Nanobody substitutions against an Actinoplanes sigma factor

A tryptophan on a helix stood out in the target site, amid hydrophobic side chains bordered by glutamates and arginines. The target was an ECF-subfamily RNA polymerase sigma-70 factor from Actinoplanes, and the binder was a nanobody. All structures and outcomes here were computed, and none was checked by experiment.

Target sequence: MNGLLDPPPEDRAPVAAPARTGADTFADFYRREIGGLVNFLVWMGADLADATDLAQETMIDAYRGWSGITFPRAWARRVASRKFVRRVTAAESAAELDADSPLLPVHHDTAEWEFQDEVIQLLRTLPWRQRQVMAWTLDGYRPIEIAEELRISPEAVRGNLRLARLALAAHIRAPGEGPQ

Starting nanobody, numbered sequentially along its chain: EVQLVESGGGLVQPGGSLRLSCAASGFDIDMLTMAWFRQAPGKEREGVSGIFNLNGRTYYADSVKGRFTISSDNAKNTVYLQMNSLRPEDTAVYYCARLRLPRGGSLDSYDAAYWGKGTLVTVSS

Predicted complex (target, then binder):
């Protein structure tokens, strides 16, 4: 982990007016969003090393184009997702044996890390397209936005989401669940 | 358009109970982490409880464990907070939130993507 952020804070943002907008600089964006971006990639199936590398590559791209990015959170997920898909596709083309799980080492760290591992294991039960759709959905994106990113119809996104919900229902309907 | 509407707040005696509701629209709650935060006068907003609806996992702040219960009704797209054995220090505005990421531990207000307007709970004799 690089505790030193080296965002070039080159004031490309109009320094004259950013006092109240909390997330206007690249440095603030990076600090707030880098962890979530790594988590997003891990949900899609990247191991932690790959997720970290892809997230950093994406943030470098974000830095280079910062002034032209209107919705940087969504932009970063879009770019990182496409980088990951390319990596996965290249690995399949290489016909490699891979599944070098576990994706997450067991930590003495908090219940949060155990929780994230539970989410990852649930998603790993899904076929690839359903897992992609779910990763975006868990990050708060709507079907029409996901359709644009995955270049499929919104109906196909909703269909994959429906199938994902059905596939996960057995894990969610454990005894003691509230009324449905 | 994303909206979160809290209800069920009010004045209650110490030891009493209240049930808060948060009706969500513009998105489905069934695969997201929903949470309750509260803010007492002069204090920072603090996490109270959360539920990750995909698997039903819940989180409670130490100060409310055993007294508060979070639940959801996915068919009504609504999250609830049952508050029992209320104390004067529970007096606060309670906010419903949709989180940016699934969470299974302590809640930070910066984790929230959307907030409701809040509902006031006053615990007083």

In the starting nanobody, CDR1 residues D28 and D30 formed salt bridges with target R165, while F52 in CDR2 lay against target F115, V119 and L138. In CDR3, L101 and P102 met the tryptophan, target W43, and R103, G104 and G105 engaged target E112.

The first candidate combined D30->K in CDR1 with G104->K in CDR3 and ranked lower than the start. D30 had paired with target R165, and the G104 backbone had hydrogen-bonded to target E112. The variant could not be placed reliably. A lysine facing arginine may have been repelled, but the two effects could not be separated.

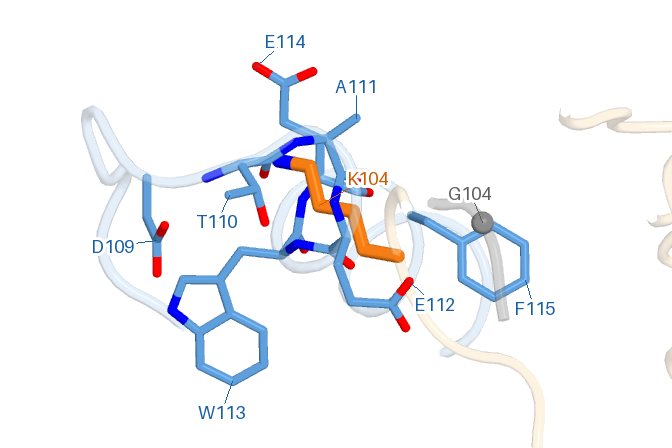
G104->K overlaid on the earlier pose, with the old residue gray, the new one orange and target residues, including E112 and F115, blue. Each close-up shows one of several predicted models, with close polar atoms joined by dashes; the description keeps to bonds found in a majority of the models.

L32->V in CDR1 ranked higher and was carried forward. Leucine had rested against target L138, whereas the shorter valine made no lasting contact. The pose shifted: binder L101 reached target D139 and the binder's S106 backbone hydrogen-bonded to target D109, although binder F52 left target V119. The benefit probably came from this repositioning.

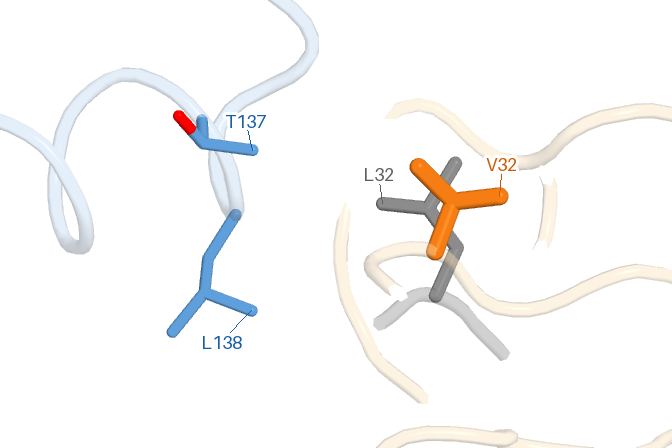
L32->V beside target T137 and L138.

A candidate with R57->N in CDR2 and L101->F in CDR3 was predicted to bind far more weakly than the best design so far. R57 had lain on target F115 and paired with target E118, while L101 had touched target W43 and D139. No dependable pose emerged. Asparagine lacks arginine's charge and reach, and phenylalanine might crowd the tryptophan, so either could have been responsible.

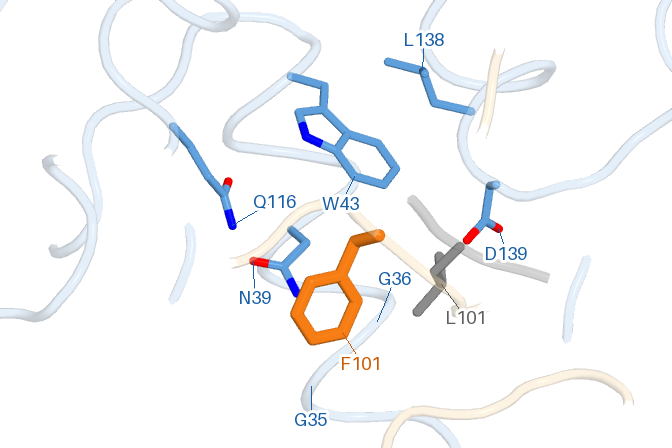
L101->F near target G36, W43 and D139.

Pairing D28->S in CDR1 with F52->L in CDR2 gave a much lower rank. Serine only grazed target R165, where aspartate had formed a salt bridge. Leucine still met target F115 but no longer reached target L138, and the bond from binder S106 to target D109 disappeared. Lost charge pairing and reduced hydrophobic coverage may both have mattered.

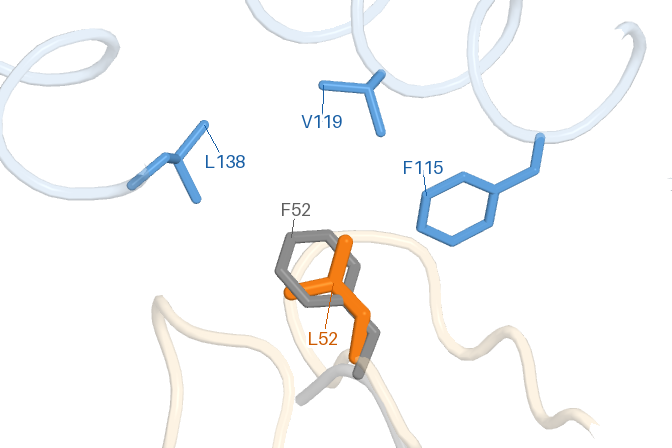
F52->L with target F115, V119 and L138.

With G105->L in CDR3, predicted binding weakened sharply. The glycine backbone had hydrogen-bonded to target E112, and the variant's placement was uncertain. Glycine fits tight spaces and adopts backbone angles that other residues disfavor, and the loop may have needed either property.

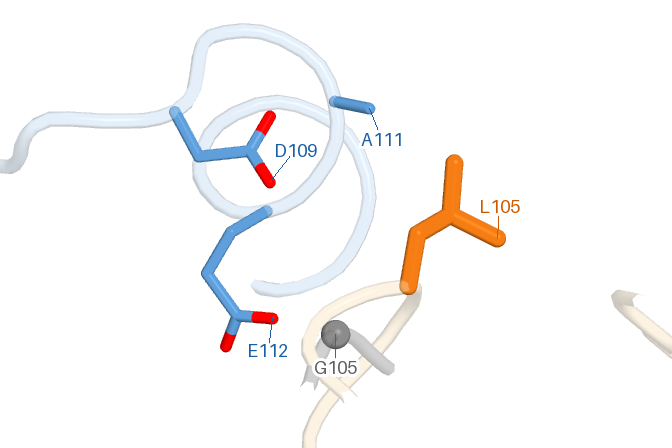
G105->L beside target D109, A111 and E112.

Y114->F, at the end of CDR3, was predicted to bind more tightly and joined V32 in the best design so far. Tyrosine had only brushed target A16, and phenylalanine, lacking the hydroxyl, had no consistent partner. Elsewhere, binder F52 regained target V119 and binder R103 settled against target E112, suggesting an indirect effect.

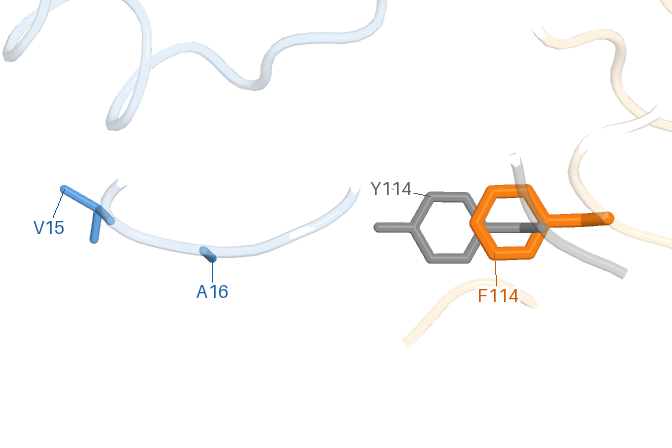
Y114->F near target V15 and A16.

The next candidate, G104->R in CDR3, ranked far lower. Glycine had bonded to target E112 through its backbone, while the arginine variant had no trustworthy pose. A positive charge can look attractive beside a glutamate, but space or loop shape apparently mattered more.

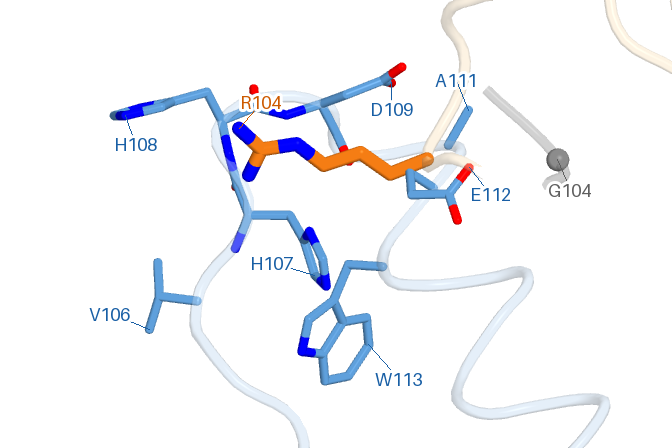
G104->R overlaid on the earlier pose, near target D109, E112 and W113.

Combining N55->T in CDR2 with G104->R greatly weakened predicted binding. N55 had touched target I172 and G104 had bonded to target E112, but the new contacts could not be assigned. Because G104->R had caused a large drop alone, this result said little about threonine.

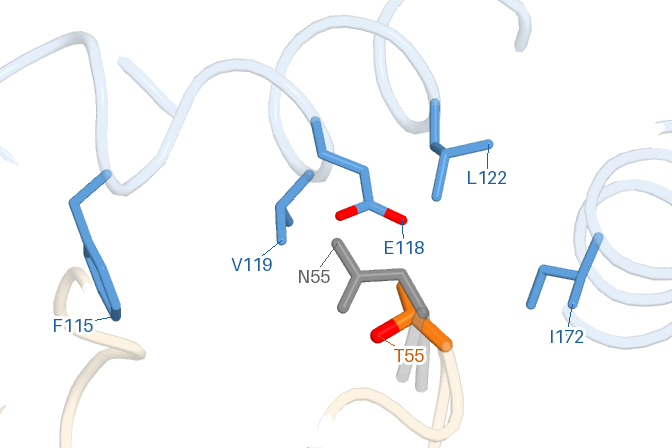
N55->T among target E118, L122 and I172.

P102->L in CDR3 ranked far below the best design so far. Proline had nestled among target W43, F115 and L138, with a backbone hydrogen bond to target Q116. The leucine variant found no convincing placement. Both residues are hydrophobic, so proline's compact ring and restricted backbone were probably what suited this spot.

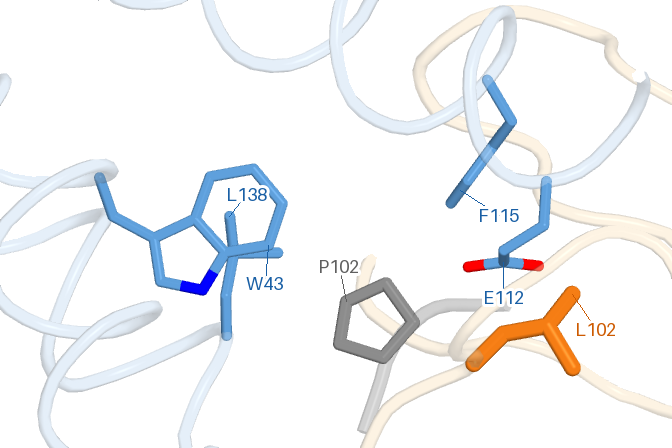
P102->L overlaid on the earlier pose, with target W43, F115 and L138.

The G105->E candidate was predicted to bind much more weakly. Its pose was unclear, leaving the fate of the backbone bond to target E112 unknown. Glutamate would bring both bulk and negative charge to an already acidic stretch of the target.

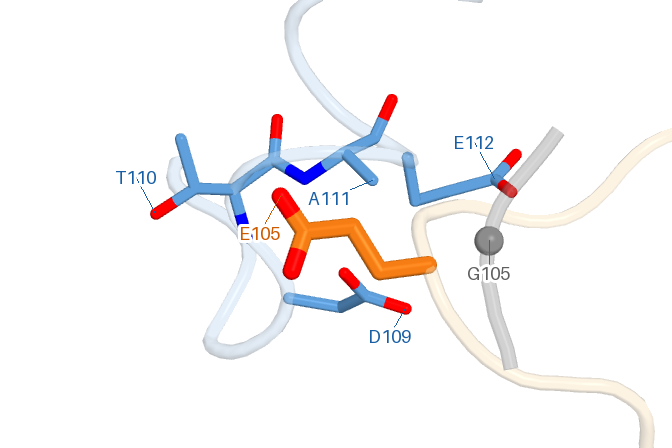
G105->E overlaid on the earlier pose, near target D109 and E112.

G105->N ranked far lower too. Again, no reliable pose showed whether the bond to target E112 survived. Asparagine is neutral and polar, so neither charge nor hydrophobicity could explain all the losses here. A need for glycine itself seemed likelier.

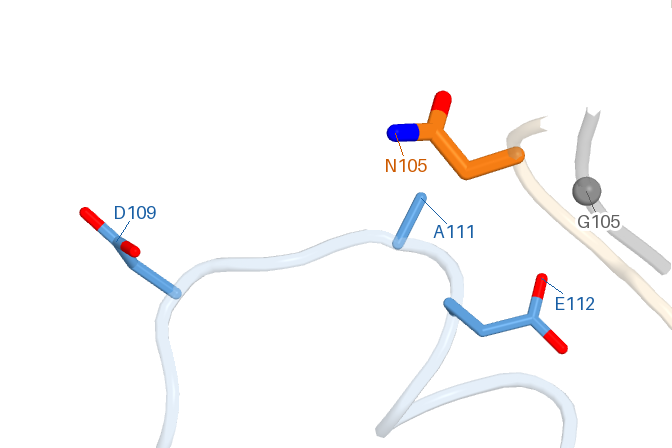
G105->N next to target D109, A111 and E112.

Together, P102->L and G105->S made predicted binding far weaker. They replaced the proline on target W43 and a glycine bonded to target E112, and the resulting arrangement was uncertain. The proline substitution had been costly alone, so the effect of the small serine remained unknown.

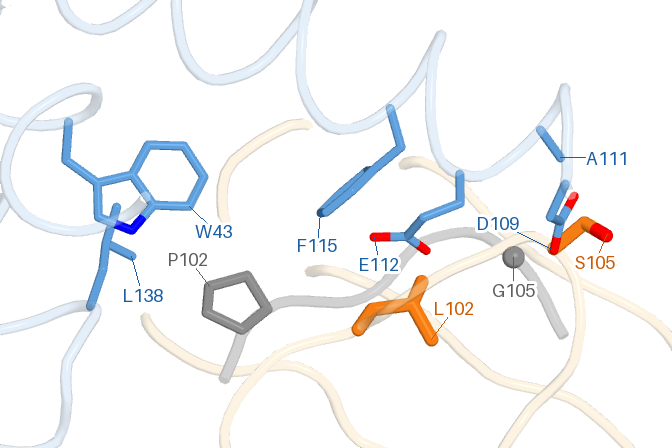
P102->L and G105->S overlaid on the earlier pose, with target W43, E112 and F115.

A candidate carrying G104->R and G105->E ranked much lower. Both glycines had made backbone bonds to target E112, and the variant could not be positioned with confidence. Each substitution had been harmful separately, and placing their opposite charges side by side brought no rescue.

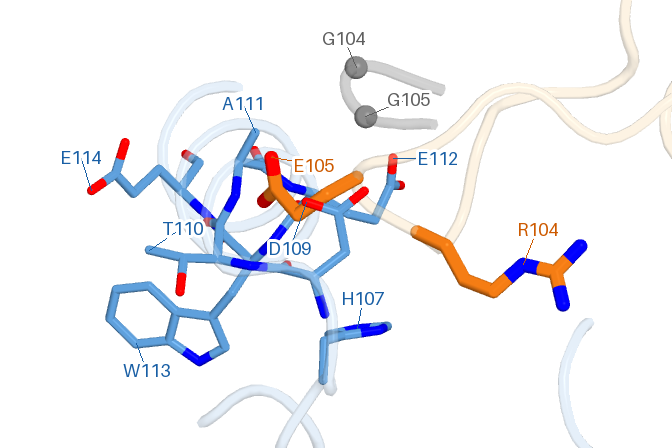
G104->R and G105->E overlaid on the earlier pose, near target D109, E112 and W113.

N55->T in CDR2 with L107->F in CDR3 ranked higher, and both were kept. Threonine lay against target L122, whereas asparagine had touched target I172. Neither residue at binder position 107 made a persistent contact. Threonine's methyl group may have suited the target leucine, but neither substitution was tested alone.

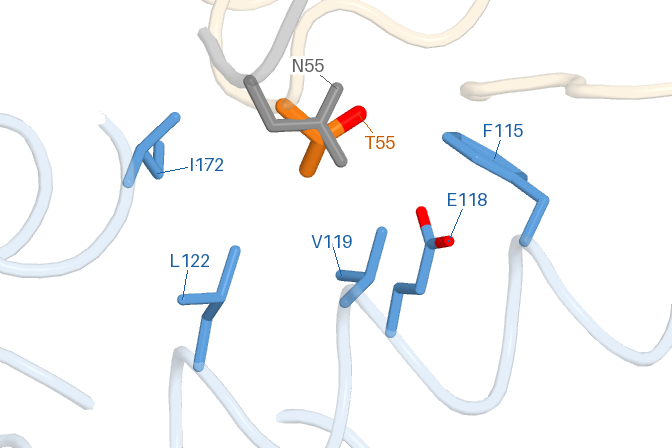
N55->T with target V119, L122 and I172.

On this updated design, P102->L was predicted to bind far more weakly. Leucine retained proline's contacts with target W43, F115, L138 and Q116, but its neighbors suffered. Binder L101 lost target D139, and binder R103 lost both its packing and its salt bridge with target E112. Proline therefore seemed to hold the surrounding loop in shape.

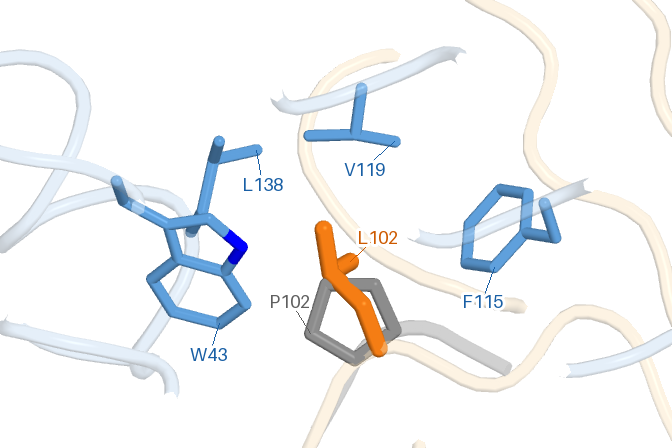
P102->L among target W43, F115, V119 and L138.

The best design overall carried L32->V, N55->T, L107->F and Y114->F. It ranked far higher than the start, and its interface was predicted with moderate confidence.

Final sequence: EVQLVESGGGLVQPGGSLRLSCAASGFDIDMVTMAWFRQAPGKEREGVSGIFNLTGRTYYADSVKGRFTISSDNAKNTVYLQMNSLRPEDTAVYYCARLRLPRGGSFDSYDAAFWGKGTLVTVSS

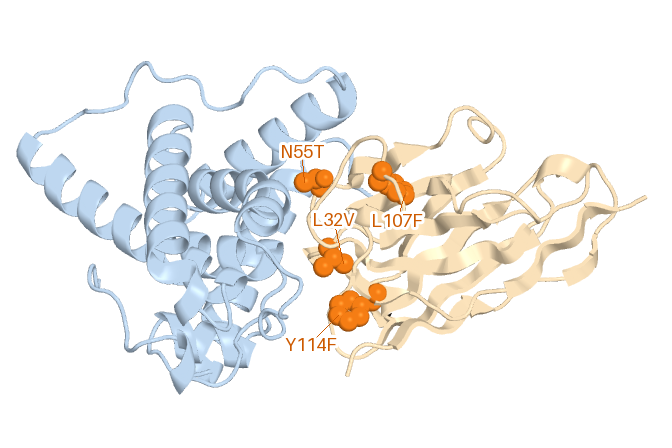
The whole final complex, with the target pale blue, the binder pale orange and side chains that differ from the start as orange spheres.

Against this target, the predictions favored a CDR3 with L101 and P102 on target W43, a positive R103 paired with target E112, and glycines at 104 and 105 bonding to that glutamate through their backbones. Around this core, the preferred binder kept acidic D28 and D30 at target R165, aromatic F52 on target F115 and L138, and R57 paired with target E114 and E118, although these binder positions were only changed in double substitutions. Gains came from peripheral changes: a smaller V32, F114 without the hydroxyl, and T55 together with F107. The predictions argued most clearly against swapping the binder's P102 for leucine or giving G104 or G105 a sizeable side chain, even one whose chemistry seemed to complement the target.